# Mutations in a minibinder against UPF0122 protein IAD46_01350

The target was UPF0122 protein IAD46_01350 from the Terrabacteria group.

Target sequence (possibly a single domain): MTIEKRAELIDCYDAYRSLLTPKQQIYFEAYYFDDWSITEIALNHAVSRNAVFDQIKRVSAILEEYEEKLAFIAKRKKIEELDIPQSIKEKILEIIKE

Starting binder: GPPAGDDRPLIEVFQEYQARLRALDEEYERKLAAGGDPAALHREYLAKHREIGREFKEIFQPKMEDPENMRAFYEAWDKEEAAQ

Predicted starting complex, target first:
Amino acid sequence: MTIEKRAELIDCYDAYRSLLTPKQQIYFEAYYFDDWSITEIALNHAVSRNAVFDQIKRVSAILEEYEEKLAFIAKRKKIEELDIPQSIKEKILEIIKE
Amino acid sequence: GPPAGDDRPLIEVFQEYQARLRALDEEYERKLAAGGDPAALHREYLAKHREIGREFKEIFQPKMEDPENMRAFYEAWDKEEAAQ
């Protein structure tokens, strides 16, 4: 996974995390934020390695699907390019994130 | 009788806690499907998951200090997952 793709996935997580199950959040954060291996996650949470791997792949697909449908990250980039005050950009972003 | 500690092989401790976590997952999904408040159910799940994990670690971590226990654990774990 490229540095750019990892950053995009983390951005999607921050935008859409409330739509994930608690188990999906636990595994995503351990893997991407804490840099735990699949085996470390599985061992520390008493689950199979295949279950952890499948959930991390599934979360990535779910986050990409939400961004495909809602395009919050893409819209944020376009709003940041506008020649308007930053305070107005922030208000627009709050509205579209709800 | 005696031994004073938990003498189970690590794989059996691991399997017990796997089963408890599967039961927690099923409870969460059932309550959500029955129309429970998602935010409240999410908080309940995280709290129970944390407690189950704490209990597991209290048993598992002391046994991990013995390299033979860990070798036996990984052999059993690899065998189970290969059979799936």

All structures and outcomes described here were predicted by computation, and none was measured in an experiment.

## M70R

The first mutant, M70R in binder helix 3, was predicted to stabilize the complex relative to the starting design. It became the reference, the design on which further mutants were built and against which they were judged. Neither methionine nor arginine kept steady contact with the target. Elsewhere, binder H42 gained a hydrogen bond to target Q25, so any benefit may have been indirect.

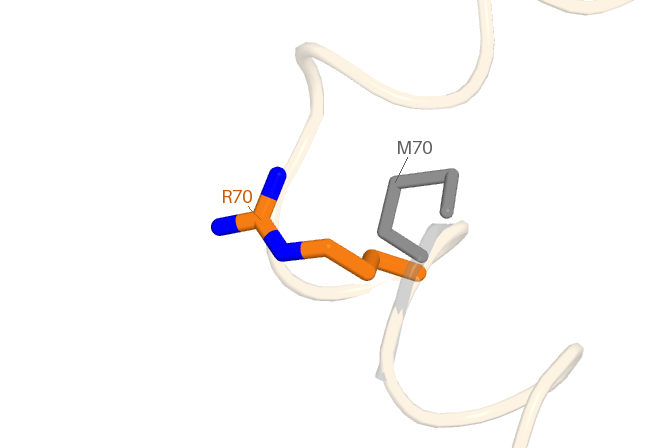
M70R, with the old side chain gray and the new one orange; target residues, blue in close-ups, are too distant to appear here. Each close-up shows one of several predicted models, with close polar atoms joined by dashes; some don't hold up in repeat predictions, and the text doesn't count them.

## D78E

Lengthening an acidic side chain in helix 3 with D78E was predicted to destabilize the complex greatly, and D78 was kept. Both acids formed a salt bridge with target R49, but in the mutant, binder D25 and Y45 lost their packing against target K23. One interpretation is that accommodating the extra methylene shifted the binder at the expense of another patch.

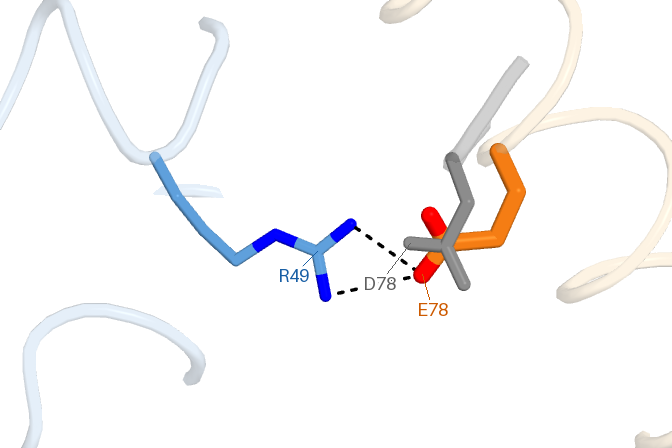
D78E beside target R49.

## M64Y and Y74E

Together, M64Y in helix 2 and Y74E in helix 3 were predicted to stabilize the complex, and both joined M70R in the reference. M64 had made no lasting target contact, whereas Y64 rested against target L43, a plausible hydrophobic partner for an aromatic ring. Y74 had only grazed target T39 and L43, and E74 had no steady partner. Binder F14 also lost its contact with L43. The new tyrosine packing may have helped, but neither mutation was tried alone.

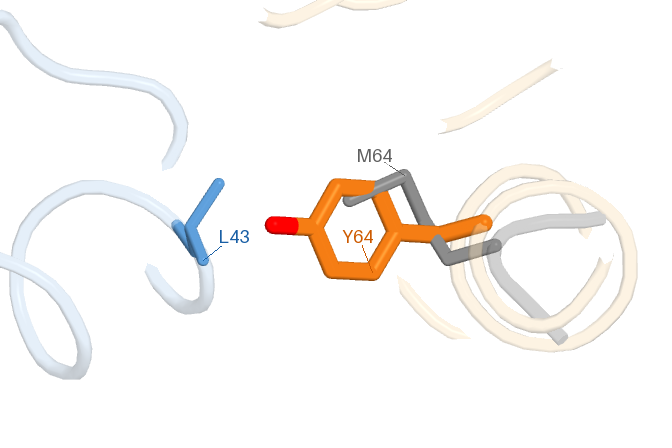
M64Y beside target L43.

## K57E and F73Y

A large destabilization was predicted for K57E in helix 2 combined with F73Y in helix 3, so the reference stood. Binder K57 had lain against target N44, and binder F73 against target L43. The mutant could not be placed reliably, leaving its contacts unknown. The charge reversal, the added hydroxyl near a leucine, or both could have been responsible.

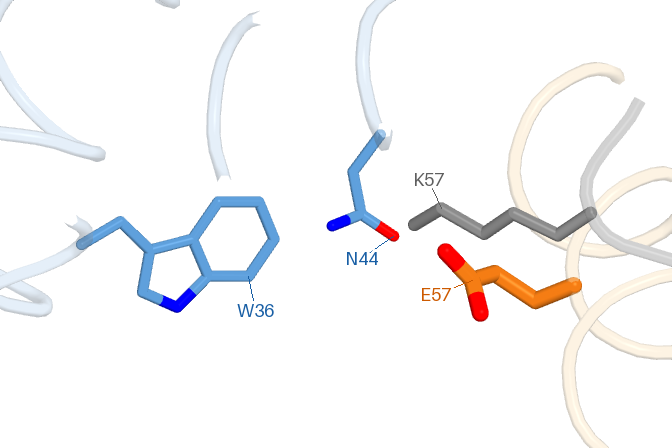
K57E with target W36 and N44.

## Y45D

Y45D, in helix 2, was predicted to destabilize the complex severely and was discarded. The tyrosine had covered target P22 and K23, while aspartate merely brushed P22. Packing also disappeared between binder H49, K57 and E81 and target H45, N44 and R49, respectively, although binder F14 and F56 picked up target L43. A short carboxylate apparently could not replace a broad ring, even with a target lysine nearby.

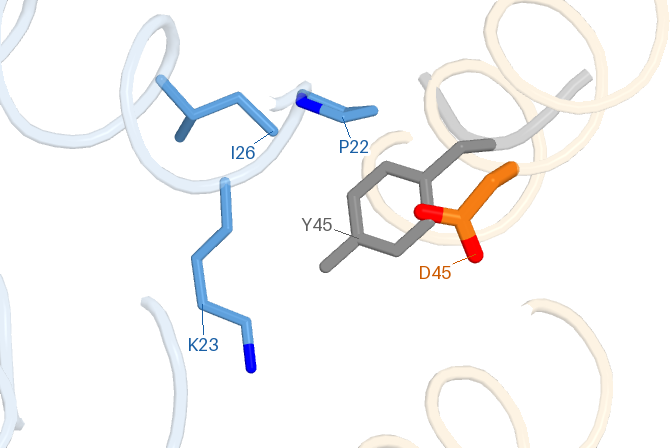
Y45D with target P22, K23 and I26.

## Y17R

In helix 1, Y17R brought a strong predicted destabilization and was not retained. Y17 had made only glancing contact with target A46, whereas arginine packed against it and hydrogen-bonded to the backbone of target N44. Binder F14, Q18 and L21 gained contacts too. However, F14 lost target V47, binder Y45 lost target K23, and binder F56 lost A46. The new interactions may have come at the cost of more valuable packing.

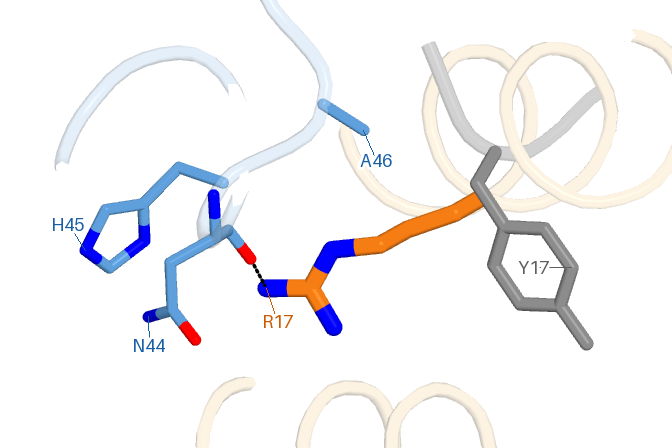
Y17R with target N44, H45 and A46.

## Y28W and Y64N

Pairing Y28W in helix 1 with Y64N in helix 2 was predicted to destabilize the complex greatly, and both tyrosines stayed. Y28 had leaned on target P22 and Y64 on target L43, but neither replacement held a steady contact. Binder F14 regained L43, while binder H42 lost its hydrogen bond to target Q25. Tryptophan may have been too bulky, or asparagine too short and polar; their effects could not be separated.

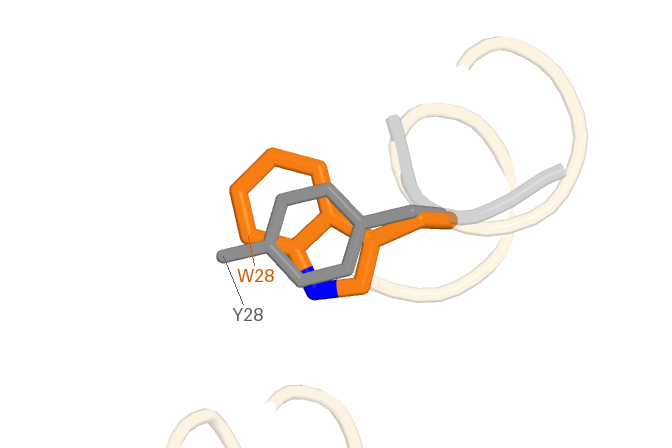
Y28W, with the old binder superimposed on the new pose and no target residue near enough to draw.

## Y17W and E81V

The mutant carrying Y17W in helix 1 and E81V in helix 3 was predicted to form a far less stable complex and was dropped. No dependable binding arrangement emerged. In the reference, Y17 only skimmed target A46, but E81 lay against target S48 and R49, forming both a salt bridge and a backbone hydrogen bond with R49. A valine side chain can supply neither polar interaction, which offers one explanation, though the larger ring at position 17 may also have interfered.

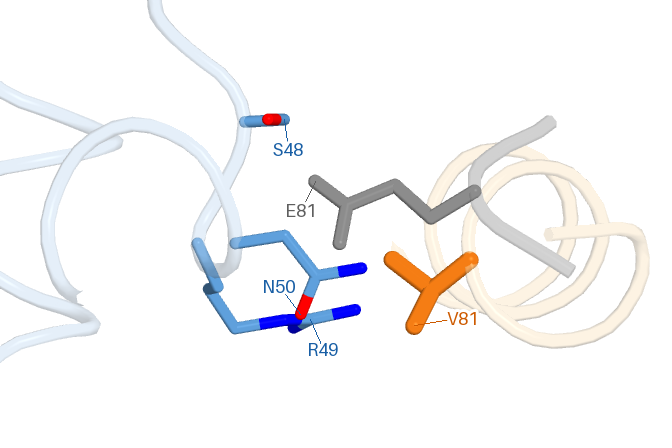
E81V with target S48, R49 and N50.

## D25E and Y28F

D25E and Y28F, both in helix 1, were predicted to destabilize the complex sharply, leaving the reference unchanged. D25 had formed a salt bridge with target K23, next to where Y28 met target P22. The mutant's position on the target was uncertain. Since charge and aromaticity were preserved, the length of the acid or the tyrosine hydroxyl may have mattered.

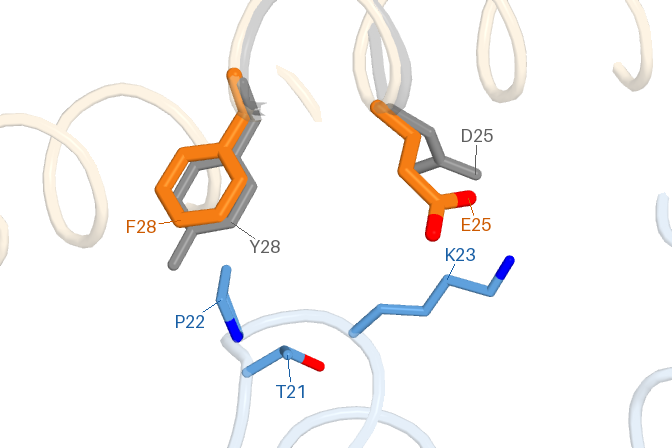
D25E and Y28F superimposed on the earlier design's pose, with target T21, P22 and K23.

## Y28H

On its own, Y28H was predicted to destabilize the complex, so tyrosine remained. Histidine still sat against target P22, and the pattern of contacts did not explain the difference. Aromatic faces often pair well with proline, and the smaller, more polar imidazole may have done so less effectively.

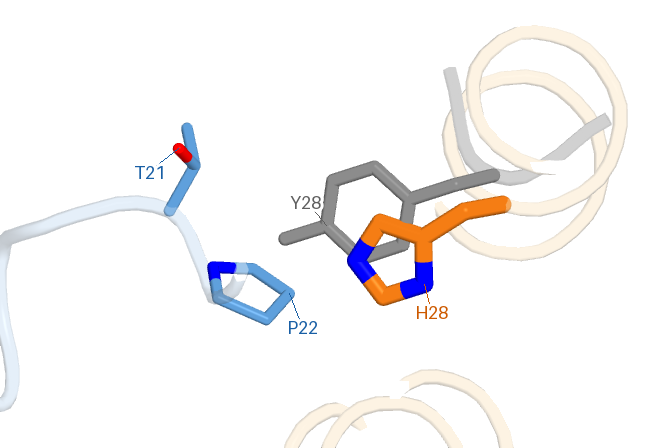
Y28H with target T21 and P22.

## Q18K and G53A

Predicted stability fell steeply with Q18K in helix 1 and G53A in helix 2, and neither was carried forward. Lysine preserved the glutamine's contact with target A46, while alanine lightly touched target N44, where glycine had made no steady contact. Binder Y17 gained interactions with N44, and binder F14 traded target V47 for L43. Farther away, binder Y28 lost target P22, and binder H42 lost its hydrogen bond to target Q25. Either the new charge or the added methyl group may have changed how the helices sat.

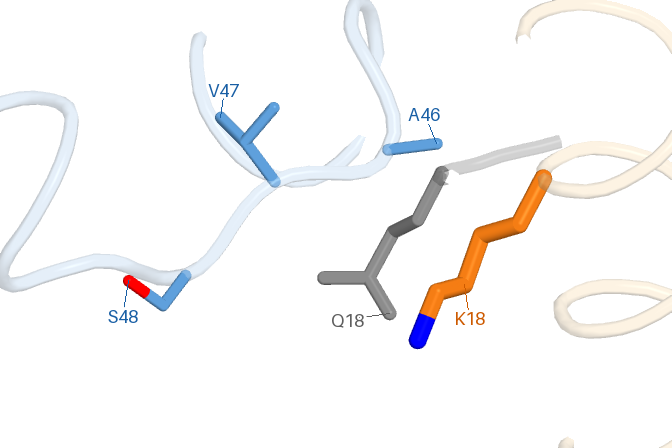
Q18K with target A46, V47 and S48.

## H49Y and I59A

The helix 2 mutations H49Y and I59A were predicted to destabilize the complex and were set aside. Y49 kept the histidine's packing with target I26 and H45 and added a hydrogen bond to H45, but binder Y45 lost target K23. Position 59 had no steady target contact in either form. The larger ring may have disturbed its neighbours, or trimming isoleucine may have weakened the binder's own packing.

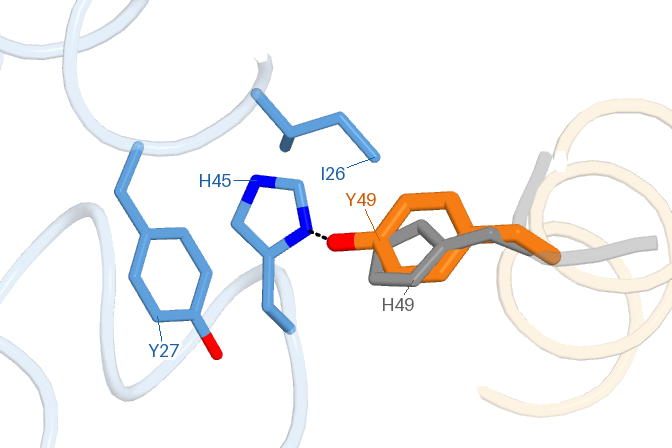
H49Y with target I26, Y27 and H45.

## Y45V

For Y45V in helix 2, the prediction was a large destabilization, and the reference was kept. Valine held on to target P22 but not K23, and binder H49 and K57 lost target H45 and N44, respectively, as they had with Y45D. Because a charged and a hydrophobic replacement shared these losses, the size and shape of the tyrosine probably mattered more than hydrophobicity alone.

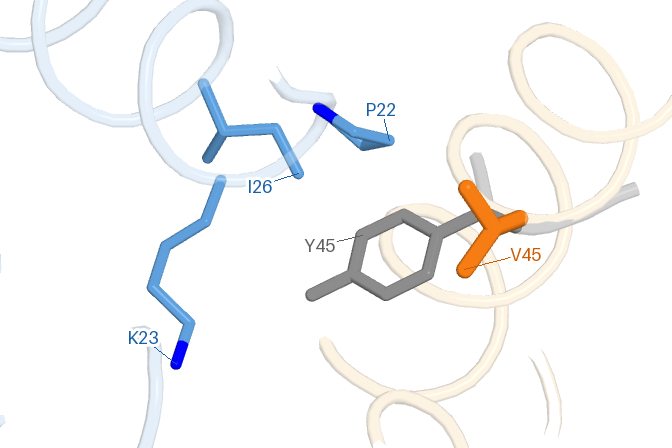
Y45V with target P22, K23 and I26.

## F14L and F73S

Combining F14L in helix 1 with F73S in helix 3 was predicted to destabilize the complex severely, so both phenylalanines were retained. F14 had nestled against target A46 and V47, and F73 against target L43. The mutant had no trustworthy placement. Removing the rings plausibly reduced coverage of this hydrophobic patch, though neither mutation could be singled out.

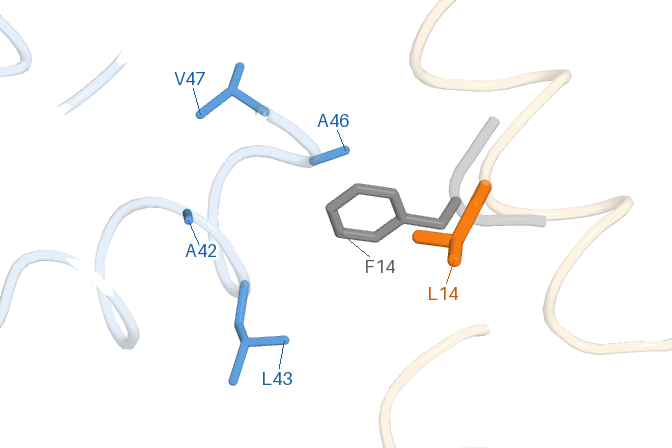
F14L superimposed on the earlier design's pose, with target A42, L43, A46 and V47.

## D78S and E81L

With D78S and E81L in helix 3, the complex was predicted to be much less stable, and the mutant was rejected. Both acids had formed salt bridges with target R49, which neither serine nor leucine can do. Loss of this charge pairing was a likely cause, although the modelled arrangement was too uncertain to reveal the new contacts.

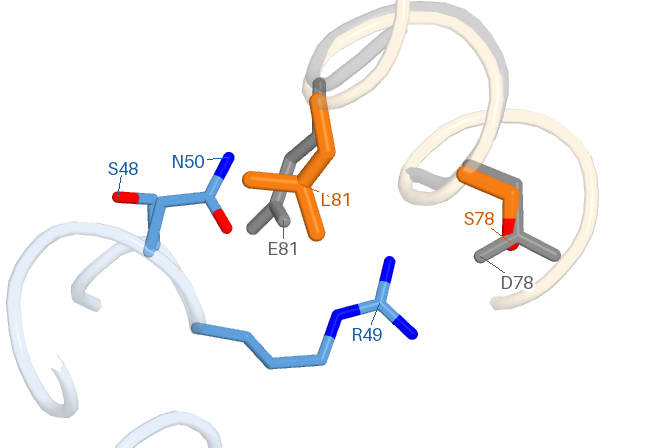
D78S and E81L superimposed on the earlier design's pose, with target S48, R49 and N50.

## L21M

L21M, in helix 1, was predicted to stabilize the complex and entered the reference. Leucine had made marginal contact with target H45 and A46, and methionine grazed only H45. An unbranched, flexible side chain may have fitted more comfortably, but the contacts did not account for the gain.

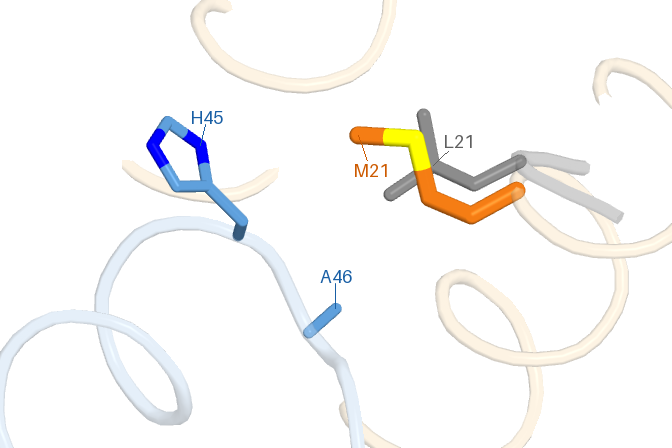
L21M with target H45 and A46.

## The final design and what the predictions favored

The best design carried L21M, M64Y, M70R and Y74E. Its interface was modelled with confidence, and its complex was predicted to be far more stable than that of the starting design.

Final binder: GPPAGDDRPLIEVFQEYQARMRALDEEYERKLAAGGDPAALHREYLAKHREIGREFKEIFQPKYEDPENRRAFEEAWDKEEAAQ

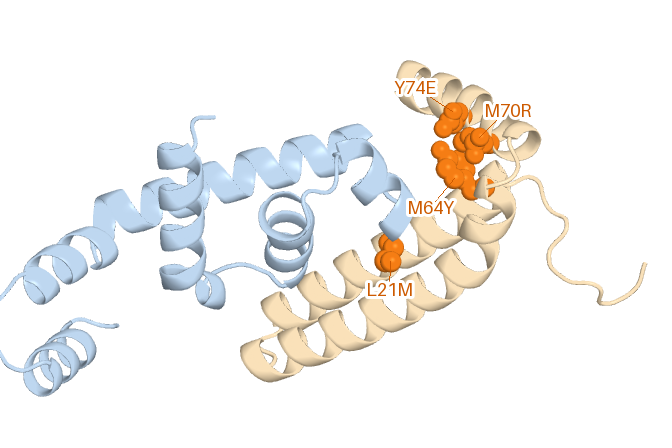
The final complex, with the target pale blue, the binder pale orange and the side chains changed by L21M, M64Y, M70R and Y74E as orange spheres.

Around target P22 and K23, the predictions favored tyrosines at binder positions 28 and 45, with D25 supplying a short acid for K23. Binder H42, L46 and H49 extended this surface toward target Q25, I26 and H45. Across the largely hydrophobic stretch from target A42 to V47, the favored design presented the aromatic side chains F14, F56, F60, Y64, F73 and W77, accompanied by Q18 and K57. Target R49 was best served by binder D78 and E81, with aspartate preferred over glutamate at 78. The preferences at 28, 45 and 78 rested on single mutations, while the others were inferred from paired mutations or contacts alone.

The predictions argued against shrinking Y45, replacing Y28, putting arginine at 17, or stripping out the F14 and F73 rings or the acids facing R49. Neither a conserved charge nor an extra hydrogen bond guaranteed a benefit. The predicted gains came from preserving the established aromatic and acidic side chains while changing positions that had initially made little or no contact with the target.